Q: The target is a DUF3237 family protein from Phenylobacterium, possibly just one domain, with this sequence: MDNLTTEFAFEALVSIDVATKIGDTALGKRRFIGITGGTFKGPRIEGEVIPGGADWQTVRADGVTVIDAIYALKTTDGAVIAVRNLGLVSPRRMAAAMSAPAPPSTRPRGRTTG

The starting minibinder is: MEIILFPNELESDGKSRNAIAKVERIEKDEDGRLVIVERTWYTDGEDEPEIIFEDEDYSYFSPGLFLIN

In silico complex, binder last:
Amino acid sequence: MDNLTTEFAFEALVSIDVATKIGDTALGKRRFIGITGGTFKGPRIEGEVIPGGADWQTVRADGVTVIDAIYALKTTDGAVIAVRNLGLVSPRRMAAAMSAPAPPSTRPRGRTTG
Amino acid sequence: MEIILFPNELESDGKSRNAIAKVERIEKDEDGRLVIVERTWYTDGEDEPEIIFEDEDYSYFSPGLFLIN
């Protein structure tokens, strides 16, 4: 009842641009990555990745990177499929490192005595 | 690197299918441009989970993660 089953749909080769960095925002550190094309192929469906989409990413303060990619596919028989990929990336060590972009500095304990 | 797979919806012409995606690897093509190799699985052949499969409004969740420089 609570197990997810899956069926392979397709493999995509998604071409991307160099990221465009927005920098720090109220949501976290943001960037987007343009999607410039590609192909996809599976047992029952195949075609091309339509250029013009993008993956909008946010690195949250807690180290999680939020993925929000919006793009479209075109099948060889002419159908157009809208795709929105929302995801979270939480590498155990890498997510923590990404959430603290400024490394701890050796801040001098100036004059304070406790 | 760890990629978290989330439910996704593929929508075309009034039809939709739930799906999840996973980045398998990142390659370079012959021009040196980055290419993400991503696999997608349909998930709508299962009668649960309900959170993924709302009939009018459910969120796509898919890790389209790729590392660039």

Where do they meet?

A: Along two strand pairings. Binder residues 34 to 42 run beside the target's Glu7 to Ile16, and the binder's first strand follows the target's Val80 to Leu88. Every structure and effect here is computed, not measured. All replacements are in the binder, and each trial builds on the current lead, initially the starting design.

Q: Does Ile4Val/Glu11Pro/Arg39Glu/Ile52Met reduce predicted binding?

A: Yes, greatly, and no reliable pose emerges. Proline lacks the amide hydrogen that could pair position 11 with target Ala82, and Arg39Glu turns a salt bridge with target Glu11 into likely repulsion. Either could be responsible.

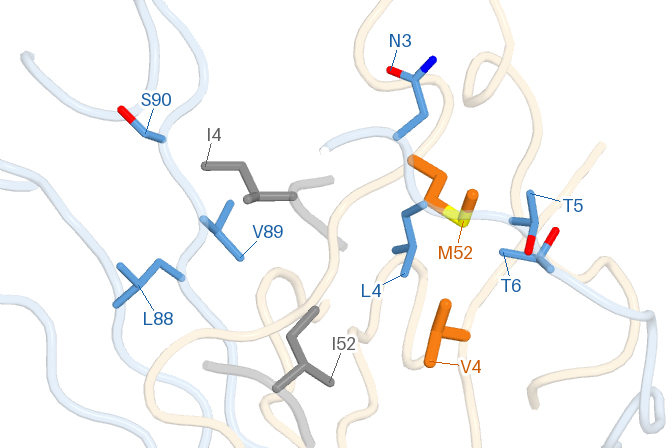
Ile4Val and Ile52Met on the earlier pose near target Leu88 and Leu4, with old side chains gray, new ones orange and target residues blue. In every panel, a dashed line is a polar contact in that particular model; only those that persist from model to model count as bonds in the text.

Q: Is Ile20Leu/Glu46Asp predicted to strengthen or weaken binding?

A: Neither; it stays about the same. Both replacements are conservative, and neither position had a steady contact. Leu20 only grazes target Arg111.

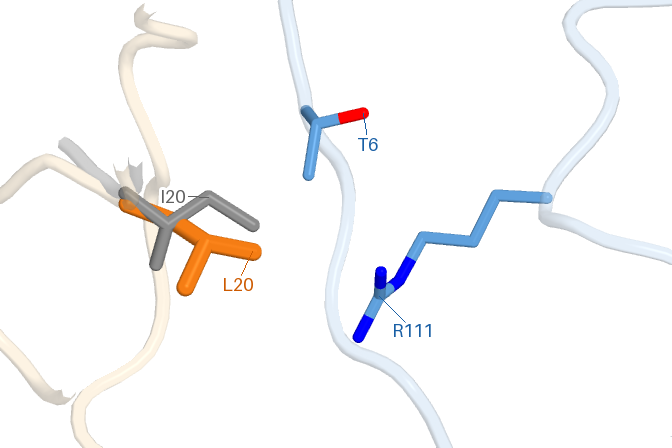
Ile20Leu with target Thr6 and Arg111.

Q: Which direction does predicted binding move with Tyr42Gly/Phe66Asn?

A: Downward, with the pose left uncertain. Binder Tyr42 paired with target Glu7 and rested against it and Ala9. Glycine removes that side chain and may loosen the strand, though Phe66Asn could contribute.

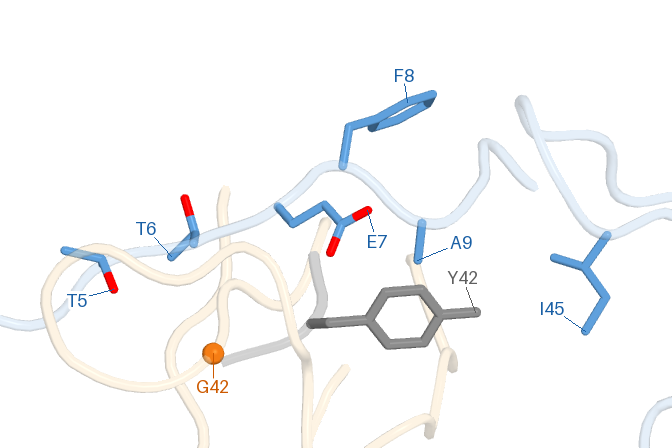
Tyr42Gly on the earlier pose, near target Glu7 and Ala9.

Q: With Glu38Arg/Leu65Lys, would you expect a stronger or weaker binder?

A: Much weaker, with no dependable pose. Binder Glu38 paired with target Ala12 and hydrogen-bonded to target Tyr71. A long, positive arginine may fit poorly there, but its effect is not separated from that of Lys65.

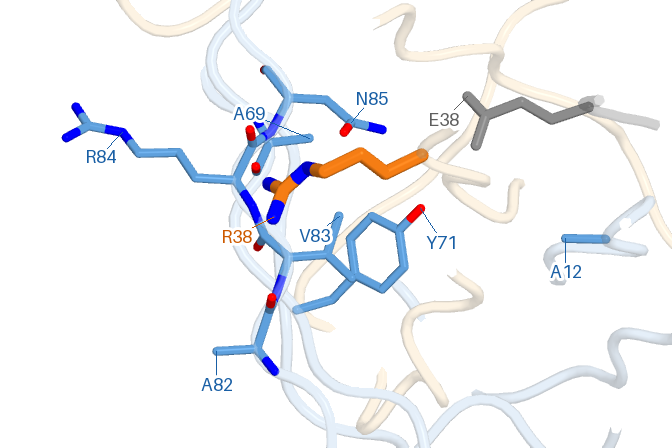
Glu38Arg on the earlier pose, near target Ala12 and Tyr71.

Q: Does Leu10Tyr/Ile36Trp/Trp41Asn/Thr43His improve predicted binding over the current lead?

A: No, it declines sharply, and the binder cannot be placed with confidence. All these positions touched the target. Larger rings may crowd the spots where binder Leu10 met target Ile81 and Val83, and binder Ile36 met target Ile16.

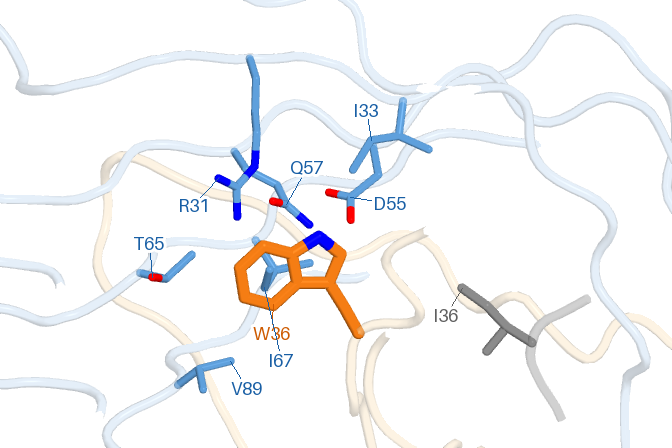
Ile36Trp on the earlier pose, near target Ile33 and Ile67.

Q: Does Met1Leu/Glu11Thr/Trp41Arg/Tyr60Arg reduce predicted binding?

A: No, it holds. Binder Thr11 keeps the backbone bond to target Ala82. Arg41 lies along target Thr6, Glu7 and Phe8 as tryptophan did, adding hydrogen bonds to Thr6. Its long chain plausibly stands in for the ring.

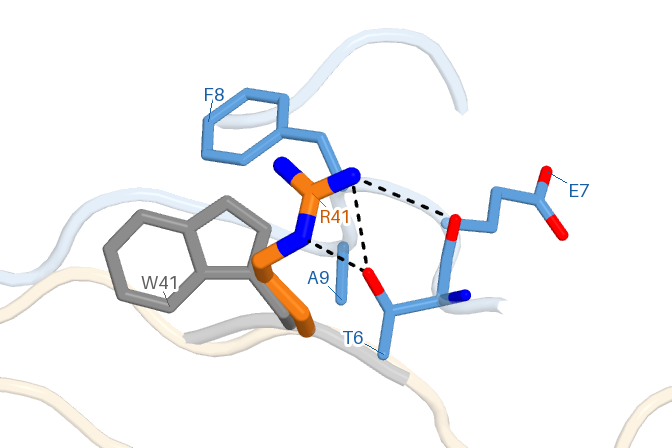
Trp41Arg beside target Thr6, Glu7 and Phe8.

Q: Is Trp41Glu alone predicted to strengthen or weaken binding?

A: Neither. Glutamate hydrogen-bonds to target Thr6 but gives up contact with target Glu7 and Phe8, and binder Arg39 loses its salt bridge. New polar contacts may offset the losses. The starting design remains the lead.

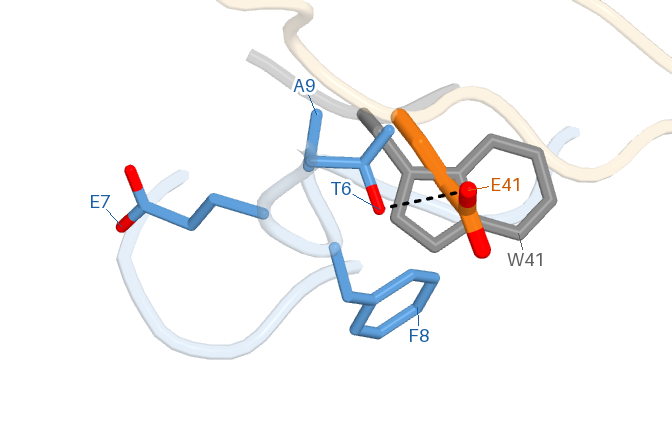
Trp41Glu beside target Thr6, Glu7 and Phe8.

Q: Which way does predicted binding move with Ile3Gly/Glu9Gln/Ile36Val/Phe61Tyr?

A: Upward, and this becomes the current lead. The pose shifts, and backbone bonds form from binder Gln9 to target Arg84, Pro7 to target Leu86, Tyr61 to target Leu88 and Ser59 to target Ser90. Val36 keeps isoleucine's contacts. Longer strand pairing probably explains the gain, though no single replacement can be credited.

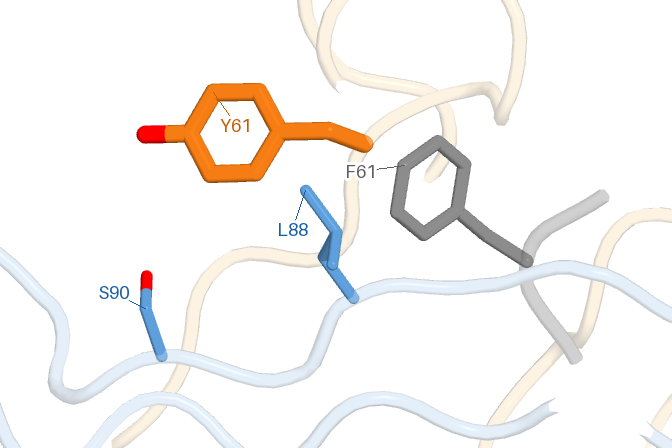
Phe61Tyr near target Leu88 and Ser90, with the old binder laid onto the new pose.

Q: Would you expect Pro7Ala/Glu38Met to be stronger or weaker?

A: Stronger, so both are carried forward. Binder Ala7 still pairs with target Leu86, and alanine generally fits strands more easily than proline. Met38 keeps the pairing with target Ala12 but loses the hydrogen bond to target Tyr71. An uncharged side chain may be easier to bury here, although the pair is tested only together.

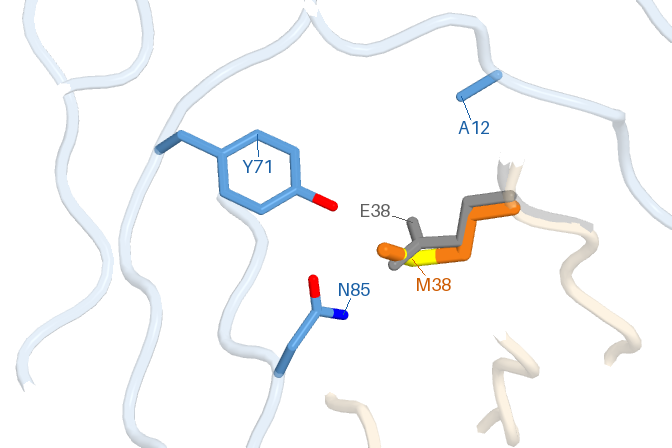
Glu38Met with target Ala12, Tyr71 and Asn85.

Q: Does Phe6Leu improve on the current lead's predicted binding?

A: No, it is on a par. Leucine reaches target Ile67, Asn85 and Leu86 just as phenylalanine does, suggesting that hydrophobic bulk matters more than aromaticity.

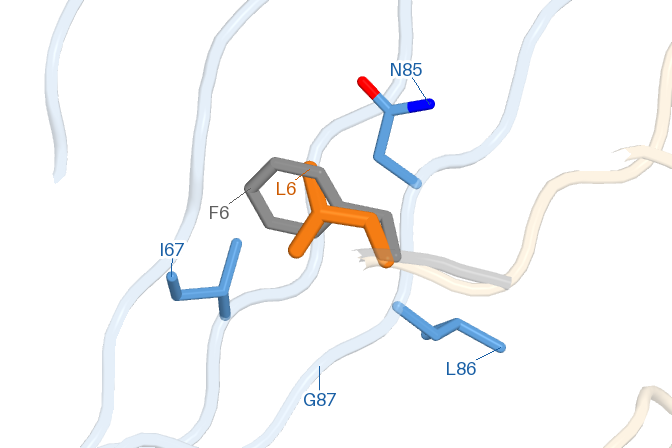
Phe6Leu against target Ile67, Asn85 and Leu86.

Q: Does Asn8Ala reduce predicted binding?

A: No, it increases it greatly, making a new lead. Asparagine hydrogen-bonded to target Asn85, whereas alanine only brushes it. The smaller residue seems to let the binder resettle: its Glu2 and Ile4 now reach target Arg93, and its Tyr58 meets target Val64. A hydrogen bond can apparently be worth less than the room it occupies.

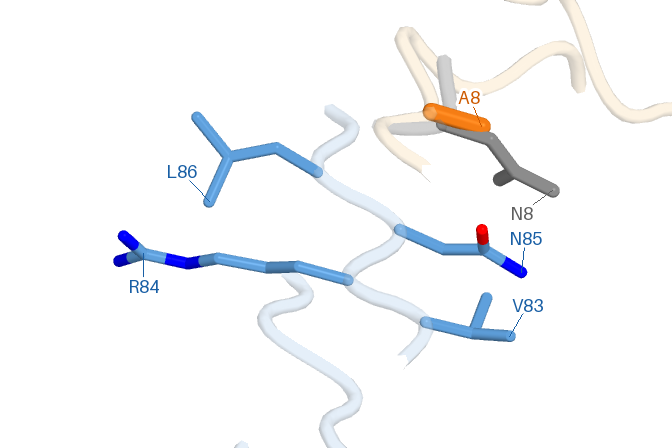
Asn8Ala beside target Arg84 and Asn85.

Q: Is Glu11Asp/Leu34Val predicted to strengthen or weaken binding?

A: To weaken it. Both positions keep their contacts, with target Ala82 and Ile16 respectively, but the pose shifts and lets go of target Arg93 and Val64. Aspartate's poor fit in strands is one possible cause.

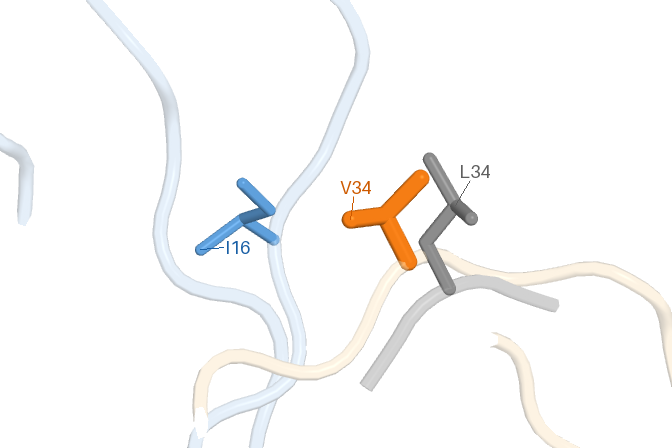
Leu34Val beside target Ile16, with the old binder laid onto the new pose.

Q: Where does predicted binding go with Glu50Lys?

A: Nowhere; it stays flat. This loop position had no lasting contact, and lysine merely skims target Asn3, so its charge seems unimportant.

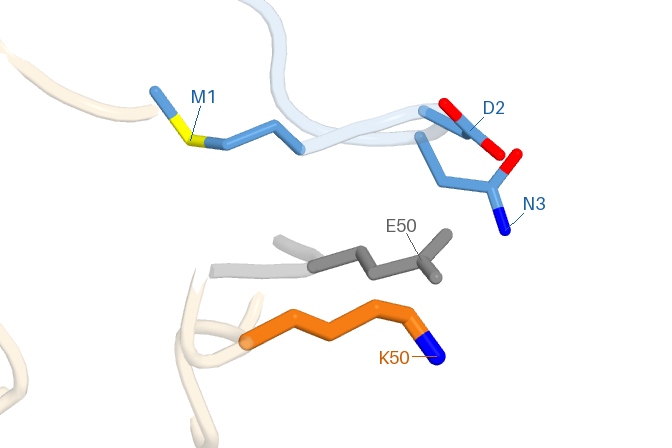
Glu50Lys near target Met1, Asp2 and Asn3.

Q: Would you expect Tyr42Leu to be stronger or weaker?

A: Neither; it is comparable. Leucine retains the backbone bond to target Glu7 and still covers target Ala9, which may be enough. Binder Ile4 slips off target Arg93 and Tyr58 off target Val64 without evident cost.

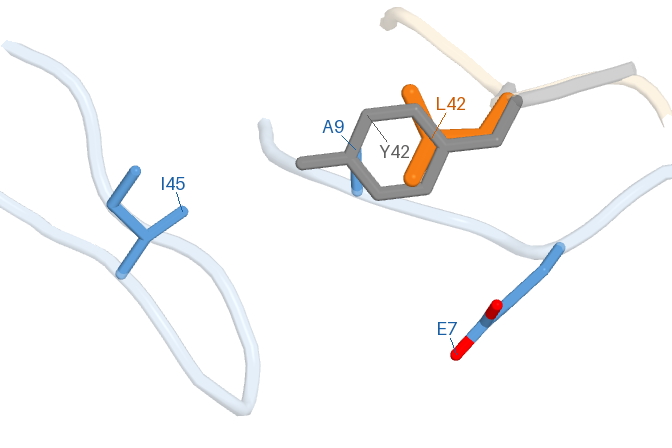
Tyr42Leu beside target Glu7 and Ala9.

Q: Does Glu2Leu/Ile4Lys/Val37Ile/Tyr58Phe improve predicted binding over the current lead?

A: No, it declines. Binder positions 2 and 4 lose target Arg93, position 4 also loses target Val89, and Phe58 leaves target Val64. Lysine plausibly suits neither a nonpolar valine nor a positive arginine. Ile37 gains contact with target Leu13, but the set still loses.

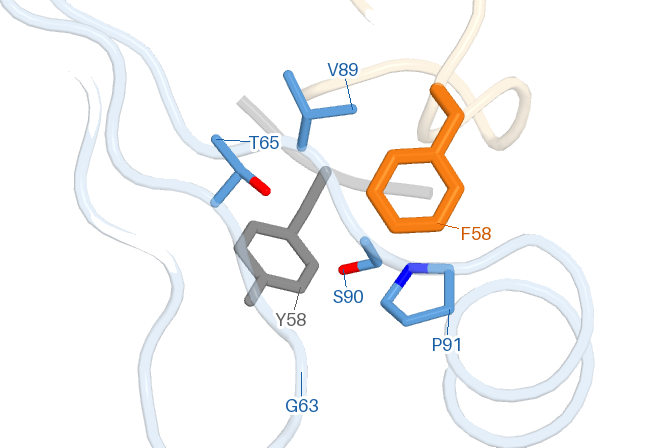
Tyr58Phe near target Val89, with the old binder laid onto the new pose.

Q: Does Trp41Glu reduce predicted binding when made in the current lead?

A: Yes, this time it does. Glutamate hydrogen-bonds to target Thr6 and keeps tryptophan's neighbours, but the shifted binder loses target Arg93 and Gly87. A replacement's effect evidently depends on the design around it.

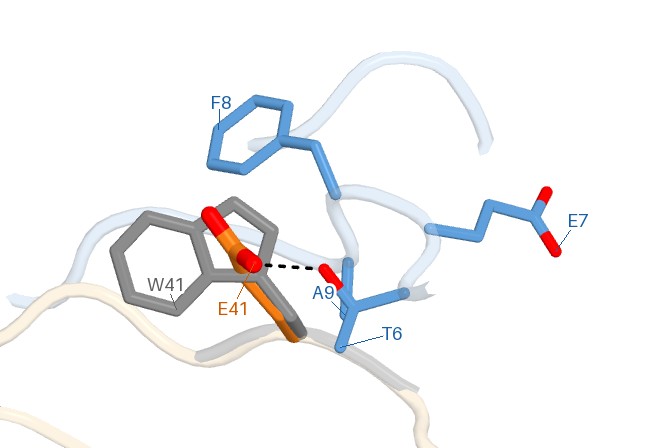
Trp41Glu alongside target Thr6, Glu7 and Phe8.

Q: Is Leu5Asp/Phe6Tyr predicted to strengthen or weaken binding?

A: To weaken it. Binder Tyr6 keeps most of phenylalanine's contacts but loses target Gly87, and the hold on target Arg93 goes too. The added hydroxyl may be unwelcome near target Ile67, or Asp5 may unsettle the strand.

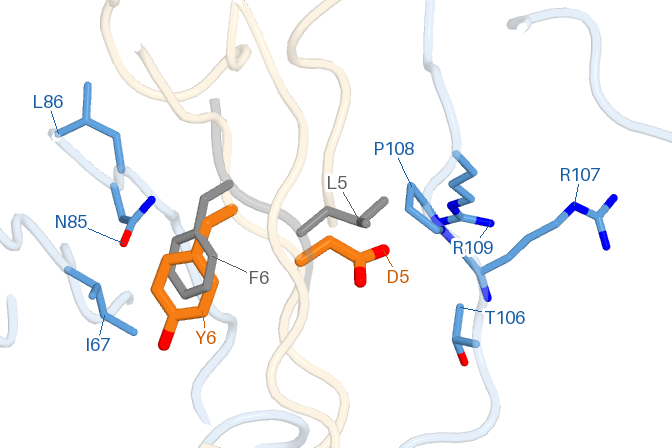
Leu5Asp and Phe6Tyr with target Ile67, Asn85 and Leu86.

Q: Which direction does predicted binding move with Glu54Arg?

A: Downward. Glutamate had no steady contact, and arginine only just reaches target Pro104, yet the binder's N-terminus releases target Arg93. Repulsion from the target's arginine-rich tail is conceivable, but the local contacts do not explain it.

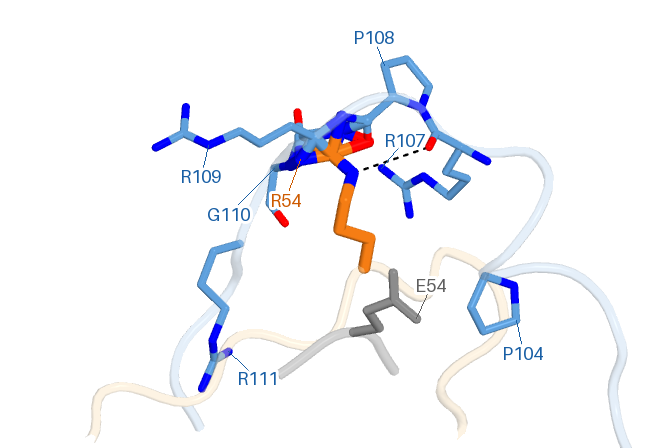
Glu54Arg near target Pro104, Arg107 and Arg109.

Q: Which design comes out best?

A: The lead carrying Ile3Gly/Pro7Ala/Asn8Ala/Glu9Gln/Ile36Val/Glu38Met/Phe61Tyr. It is predicted to bind far better than the start, with a confidently modelled interface. Its sequence is: MEGILFAAQLESDGKSRNAIAKVERIEKDEDGRLVVVMRTWYTDGEDEPEIIFEDEDYSYYSPGLFLIN

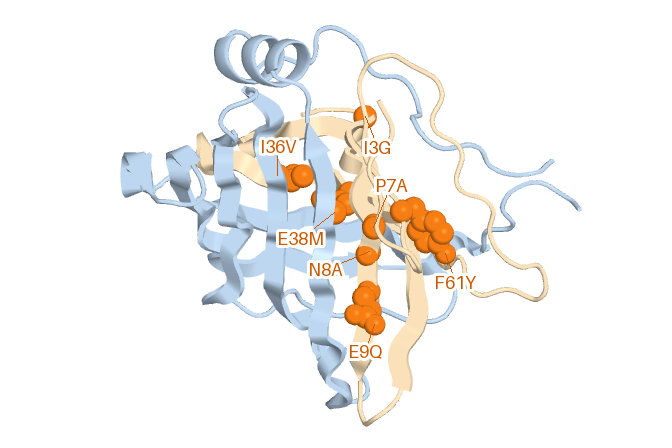
The final complex, with the target pale blue, the binder pale orange and the replaced side chains as orange spheres.

Q: What does this target want from a binder?

A: The predictions favor backbone pairing on both sides: binder positions 7, 9 and 11 with target Leu86, Arg84 and Ala82, and the even positions from 34 to 42 with the target's Ile16 back to Glu7.

In the binder, they favor a small residue at 8, the clearest single gain, and phenylalanine or leucine at 6. The best design has aliphatic residues at 4, 10, 34 and 36, methionine at 38, and Arg39 facing target Glu11. Tryptophan is the safer choice at 41, while tyrosine or leucine serves at 42.

They disfavor Glu54Arg and, in the improved design, Trp41Glu. Judging only from combined replacements, they also argue against proline or aspartate at 11, glycine at 42, large rings at 10 and 36, lysine at 4, arginine at 38 and glutamate at 39.